Side-chain swaps in a nanobody against an SH3 domain-containing protein

The target is an SH3 domain-containing protein from Bacillota, and the sequence shown may be just one domain of it.

Target sequence: MVIRSYESSSPDPIVLRKGERVILGQTYEGEENWPHWVFCSKPDRSQGGWVPEQIISRGIEDGVIKENYSAKELTMAENEVVQGLKELNGWVWCKRLNNHEIGWFPKDNLKELT

The site combines strands bearing aromatic and aliphatic side chains with loops that mix aromatic, polar and charged ones. The binder is a nanobody of 120 residues, whose three binding loops are CDR1, CDR2 and CDR3.

Starting binder: QVQLQESGGGLVQAGGSLRLSCAASGSISRVLLDGWYRQAPGKQRELLASITSDGSTYYADSVKDRFTISRDNAKNTVYLQINSLKPEDTAVYYCNSLFQLRPLSVEWYWGQGTQVTVSS

Predicted structure:
Amino acid sequence: MVIRSYESSSPDPIVLRKGERVILGQTYEGEENWPHWVFCSKPDRSQGGWVPEQIISRGIEDGVIKENYSAKELTMAENEVVQGLKELNGWVWCKRLNNHEIGWFPKDNLKELT
Amino acid sequence: QVQLQESGGGLVQAGGSLRLSCAASGSISRVLLDGWYRQAPGKQRELLASITSDGSTYYADSVKDRFTISRDNAKNTVYLQINSLKPEDTAVYYCNSLFQLRPLSVEWYWGQGTQVTVSS
Repeated sequence: MVIRSYESSSPDPIVLRKGERVILGQTYEGEENWPHWVFCSKPDRSQGGWVPEQIISRGIEDGVIKENYSAKELTMAENEVVQGLKELNGWVWCKRLNNHEIGWFPKDNLKELT
Repeated sequence: QVQLQESGGGLVQAGGSLRLSCAASGSISRVLLDGWYRQAPGKQRELLASITSDGSTYYADSVKDRFTISRDNAKNTVYLQINSLKPEDTAVYYCNSLFQLRPLSVEWYWGQGTQVTVSS
């Protein structure tokens, strides 16, 4: 259940396919302690975005993506109910139950139902 | 909001050099990627060079060895040194920057452009 709203402001999230090559950049640094997110850009520099380190097979200056990935985030208000599909690095890949929309949402803004 | 402003363009003779600047102002957040592009009349905009926040650079083959991108983090300014200019380098030159907007959100900003005209 969502216990604190979050509004996405990412209008063009990076989308990557398994086997796609990316150029590696900096690791995310912030007060939220969201570790192991790596900035990746496409080789033609047309898109950039944050990618979990776990899905990157790292080379020297580039990497290969291990699975299909989207940086899409959900915008949700308090009391919405979601299905958590996986959790990485302080975020949850969620399915919104009322419309089947899927995307990332901050773990700290969610509470498990018991 | 972030605003980008290019400067340093103008008229120059073939073989000459210019240093273009792209200054960022406003609510400056963490920059992730900077780029320089150009667009000549009737042509598509082309990427010339880019630089990551950790200093990795990219150059298009058409300008490799003549153009150099650099960044001054203290001034929030990206530079493009353009040497050995040719009439075919005549275009409007644009910078863009990708900023971290929220912890894991990003947003592109573009400058208005600066004209470079190379006379023969």

All structures and outcomes here are computed, and none comes from an experiment. Residues are numbered sequentially along each chain, not by an antibody scheme. Each candidate makes one or two swaps in the current lead, the best binder so far, and is compared with it.

What does P to Q at position 103, in CDR3, do to the starting design?

Prediction: Little changes, and the starting design remains the current lead. The proline rests against target Y28 and W34. Glutamine keeps W34, reaches target Y6 and hydrogen-bonds to Y28 through its backbone, apparently an even trade.

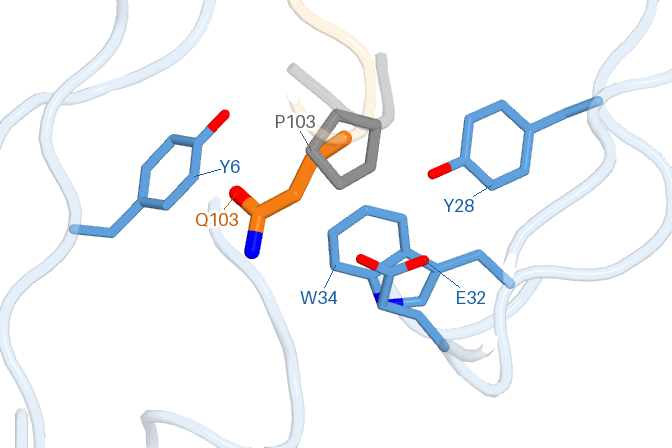
P to Q at position 103, with the old side chain gray, the new one orange, and target Y6, Y28, E32 and W34 blue. These views use one predicted model apiece and draw its polar contacts as dashes; the discussion ignores those that don't recur across predictions.

How does D to N at position 54, in CDR2, fare?

Prediction: The calculation favors it, and N54 is carried forward. Aspartate only grazes target G25, whereas asparagine settles against it. The two are similar in size, so losing the charge probably makes this close approach easier.

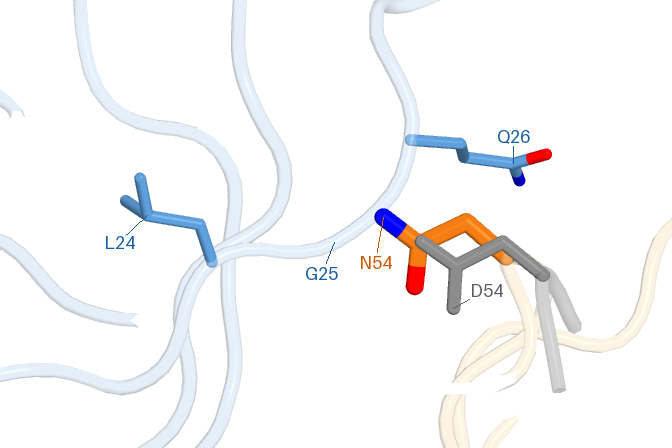
D to N at position 54, with target L24, G25 and Q26.

Next door in CDR2, what follows from S to I at position 53?

Prediction: The predicted effect is negative, so serine stays. Its hydroxyl hydrogen-bonds to target Q26, which isoleucine can only lean on. Binder L32 also loses Q26, and binder N54 loses target G25, suggesting that the bulkier side chain disturbs its neighbors as well.

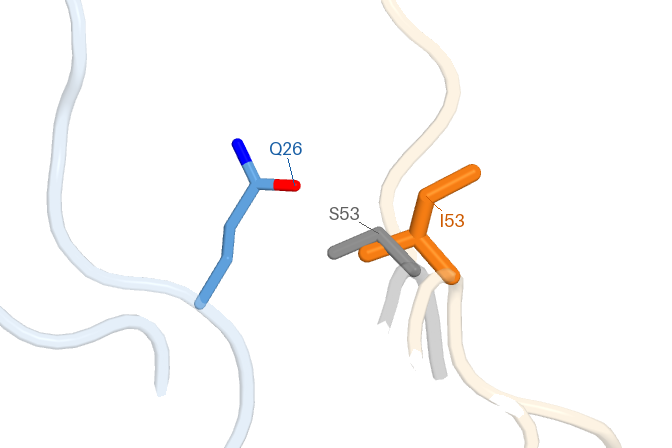
S to I at position 53, with target Q26.

What about S to T at position 50, also in CDR2?

Prediction: This candidate is disfavored and set aside. Serine lies against target R45 and hydrogen-bonds to it. Threonine retains a hydroxyl, yet the complex can no longer be modelled reliably. Its extra methyl group may not fit, though there are no dependable contacts to confirm that.

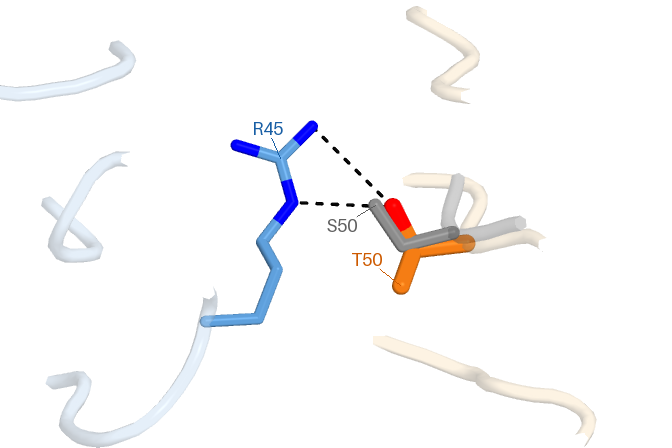
S to T at position 50, with target R45.

What happens when L to F at position 32, in CDR1, comes with L to Y at position 104, in CDR3?

Prediction: The pair is strongly disfavored, and both leucines stay. Binder L32 touches target Q26, F39 and W50, while binder L104 nestles among target Y28, W34, W37, W50 and W91. The candidate has no trustworthy placement on the target. Larger rings may overcrowd these aromatic surroundings, but neither swap can be blamed alone.

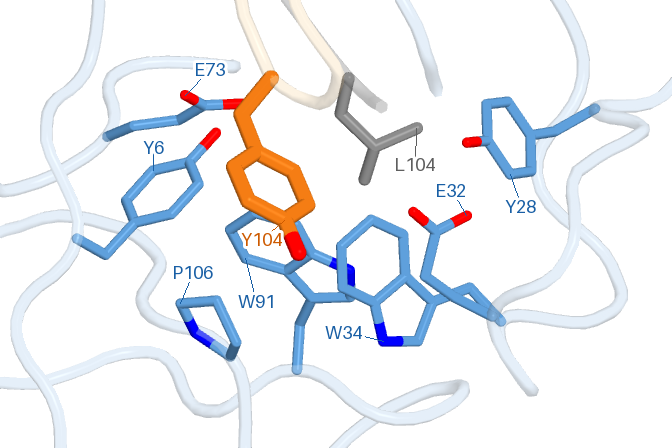
L to Y at position 104, with the variant laid onto the earlier design's pose near target Y28, W34, E73 and W91.

How does the calculation treat R to N at position 30, in CDR1, together with R to G at position 102, in CDR3?

Prediction: It is indifferent, and the current lead stands. Binder R30 has a salt bridge to target E29 and a hydrogen bond to its backbone, whereas asparagine merely brushes target Q26. Glycine gives up the bond from binder R102 to the backbone of target E7. Elsewhere, binder S105 gains target S10 and binder P103 loses target Y28. The arginine contacts may be worth little, perhaps because water competes for them.

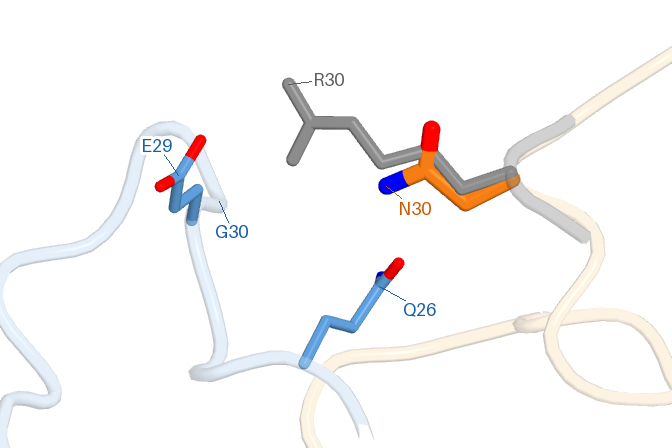
R to N at position 30, with target Q26, E29 and G30.

Back in CDR2, what comes of T to L at position 52?

Prediction: The predicted effect is positive, and L52 joins the current lead. Threonine scarcely reaches target I23 and L24, while leucine sits against target I23 and F39. The longer, nonpolar side chain plausibly covers this hydrophobic patch better.

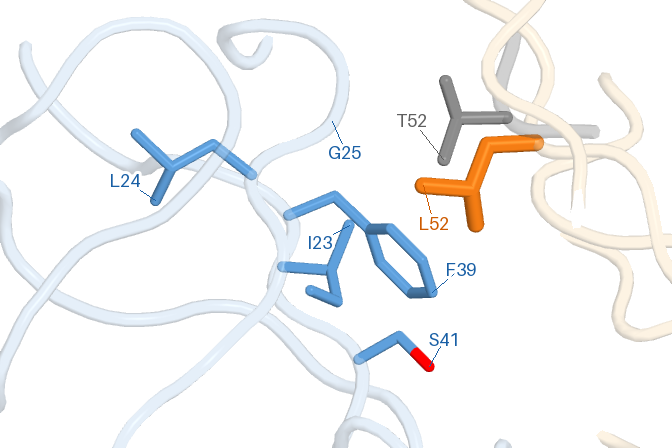
T to L at position 52, with target I23, L24 and F39.

What does L to I at position 98, in CDR3, bring?

Prediction: The result is about level, so leucine remains. Isoleucine keeps target F39 but loses G48. Binder R30, Q100 and R102 gain contacts, while binder L33 loses target R45 and binder L104 loses target Y28 and W34. These shifts seem to cancel.

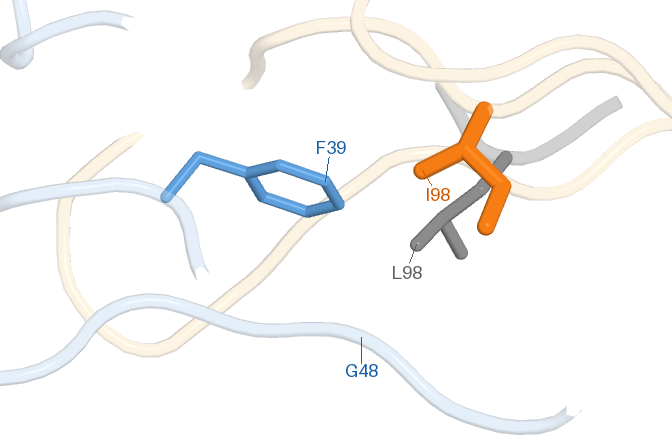
L to I at position 98, with target F39 and G48.

Further along CDR3, how does V to W at position 106 turn out?

Prediction: The predicted effect is strongly negative, and valine is kept. It skims target S9, S10, P11, G48 and W50, and with tryptophan no reliable arrangement of the complex emerges. Light contact with several residues may signal a confined space that cannot take a large ring.

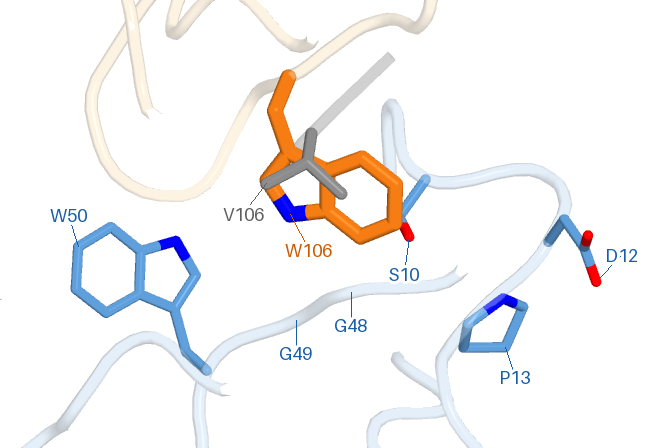
V to W at position 106, with target S10, D12, P13, G48, G49 and W50.

And Q to W at position 100, in the same loop?

Prediction: It is neither favored nor disfavored, and glutamine stays. Glutamine sits at the edge of target Q26, Y28 and W50, whereas tryptophan lies against target Y28, G30 and W50. The contacts do not explain why this fuller packing earns nothing.

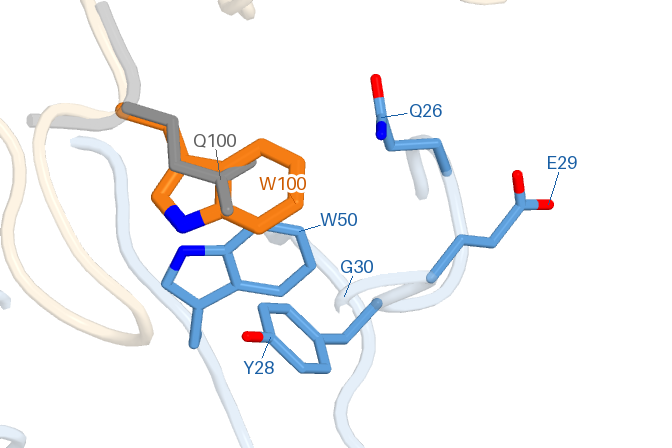
Q to W at position 100, with target Q26, Y28, G30 and W50.

What is the effect of L to N at position 98, in CDR3?

Prediction: The calculation disfavors it, leaving leucine in place. Leucine covers target F39 and G48, but asparagine hardly meets F39, and binder L33 loses target R45. Since isoleucine is tolerated, this position appears to need a nonpolar side chain against the aromatic ring.

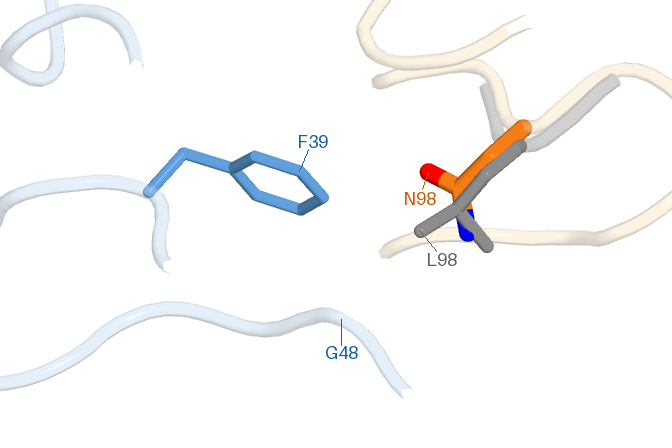
L to N at position 98, with target F39 and G48.

How does P to G at position 103, in CDR3, compare with the current lead?

Prediction: It is strongly favored, and G103 is carried forward. In the current lead, proline presses on target Y28, E32 and W34. Glycine only brushes target Y6, Y28, W34 and W91, and binder L33 loses target R45, so added contact cannot explain the gain. Glutamine here made no difference, which suggests that removing proline is not enough. Glycine's small size or backbone freedom may let the loop sit more comfortably.

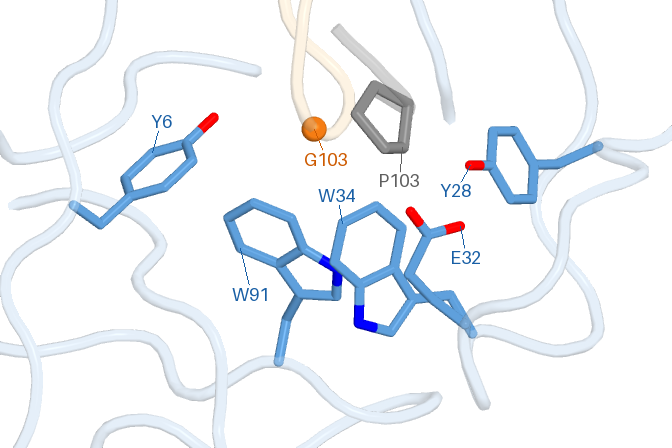
P to G at position 103, with target Y6, Y28, E32, W34 and W91.

What does R to G at position 102, in CDR3, do on its own?

Prediction: The effect is neutral, and arginine is retained. The bond to the backbone of target E7 disappears, but either residue hydrogen-bonds to target Y6 through its own backbone. The arginine side chain therefore seems dispensable.

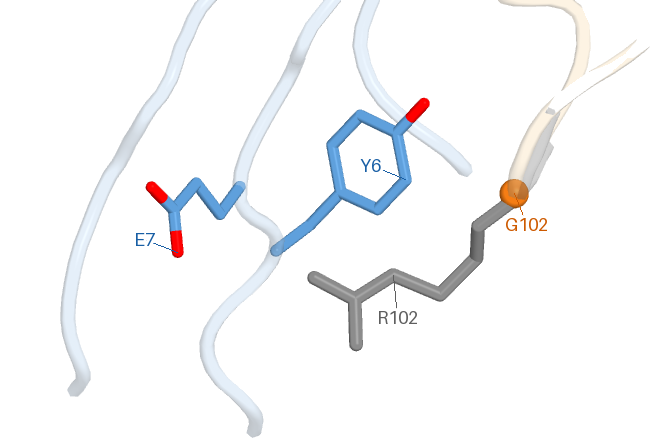
R to G at position 102, with target Y6 and E7.

What about two CDR3 swaps, L to Q at position 101 and E to R at position 107?

Prediction: Together they are favored, and both enter the current lead. Glutamine touches target S9 as leucine does. Glutamate is only faintly in contact with S9, while arginine rests on target P11. Binder L33 regains target R45, the backbone of binder L104 bonds to target E73, and binder S105 bonds to the backbone of target S9. The loop may be better seated, but the credit cannot be divided between the swaps.

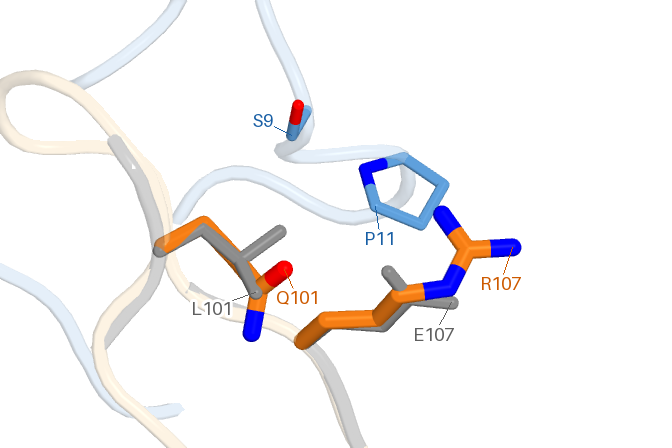
L to Q at position 101 and E to R at position 107, with target S9 and P11.

Where does G to D at position 103, in CDR3, leave the design?

Prediction: The calculation strongly disfavors it, so glycine stays. In place of glycine's light touches, aspartate meets target Y6 and W34 and hydrogen-bonds to Y6, but it also brings a negative charge close to target E73. Other contacts come and go, and the bond from binder Q100 to target W50 is among the losses. Charge repulsion, perhaps with the loss of glycine's flexibility, probably outweighs the gains.

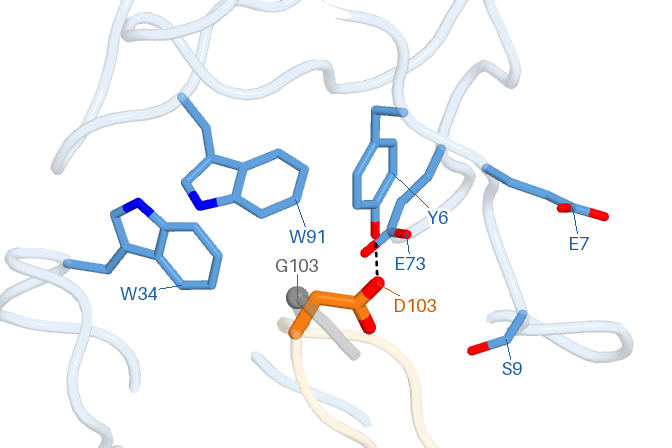
G to D at position 103, with target Y6, W34 and E73.

What results from N to T at position 54, in CDR2?

Prediction: The two come out about even, and asparagine is kept. Threonine holds target G25 and adds Q26, but lacks asparagine's hydrogen bond to the backbone of target L24. Binder L52 also loses target I23. The tie fits the idea that being uncharged matters more here than exact shape.

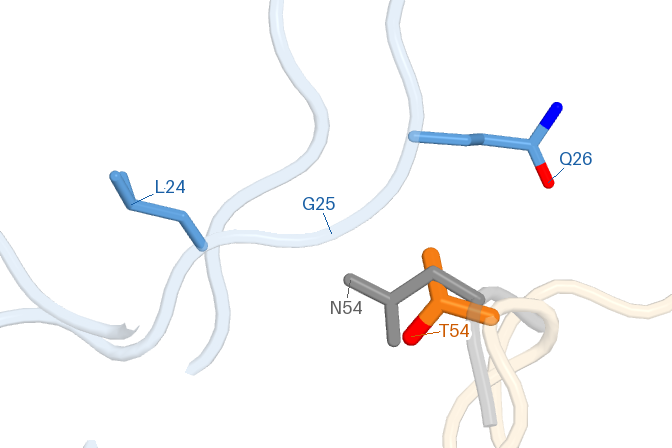
N to T at position 54, with target L24, G25 and Q26.

The best design overall carries T to L at position 52, D to N at position 54, L to Q at position 101, P to G at position 103 and E to R at position 107. The calculation strongly favors it over the start and models its interface with confidence.

Final binder: QVQLQESGGGLVQAGGSLRLSCAASGSISRVLLDGWYRQAPGKQRELLASILSNGSTYYADSVKDRFTISRDNAKNTVYLQINSLKPEDTAVYYCNSLFQQRGLSVRWYWGQGTQVTVSS

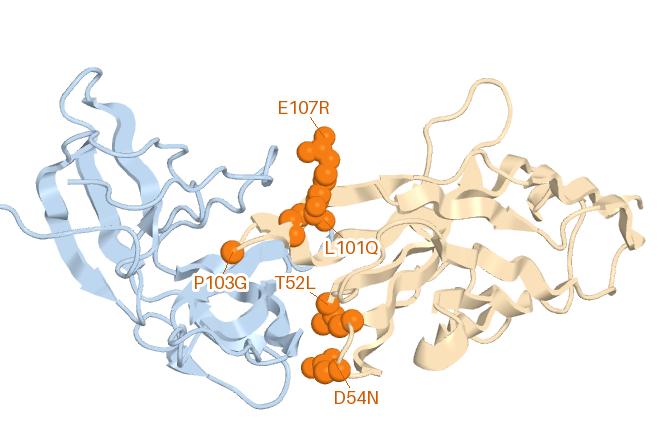
The whole final complex, with the target pale blue, the binder pale orange and the side chains that differ from the start as orange spheres.

Against this target, the predictions favor aliphatic side chains on its aromatic surface. Binder L104 sits among target Y28, W34, W37, W50 and W91, while binder L32, L33, L52 and L98 gather around target F39. Isoleucine also serves at position 98. Small polar residues supply hydrogen bonds nearby, with binder S50 meeting target R45, binder S53 meeting target Q26, and binder S105, which is never varied, meeting target Y6 and E73. In the binder, the predictions also favor uncharged asparagine or threonine at 54, glycine at 103, and Q101 paired with R107. Positions 30, 100 and 102 tolerate the swaps tried.

The predictions argue against branched replacements for the binder's serines at 50 and 53, asparagine at 98, tryptophan at 106, aromatic rings at 32 and 104 together, and aspartate at 54 or, especially, at 103 beside target E73.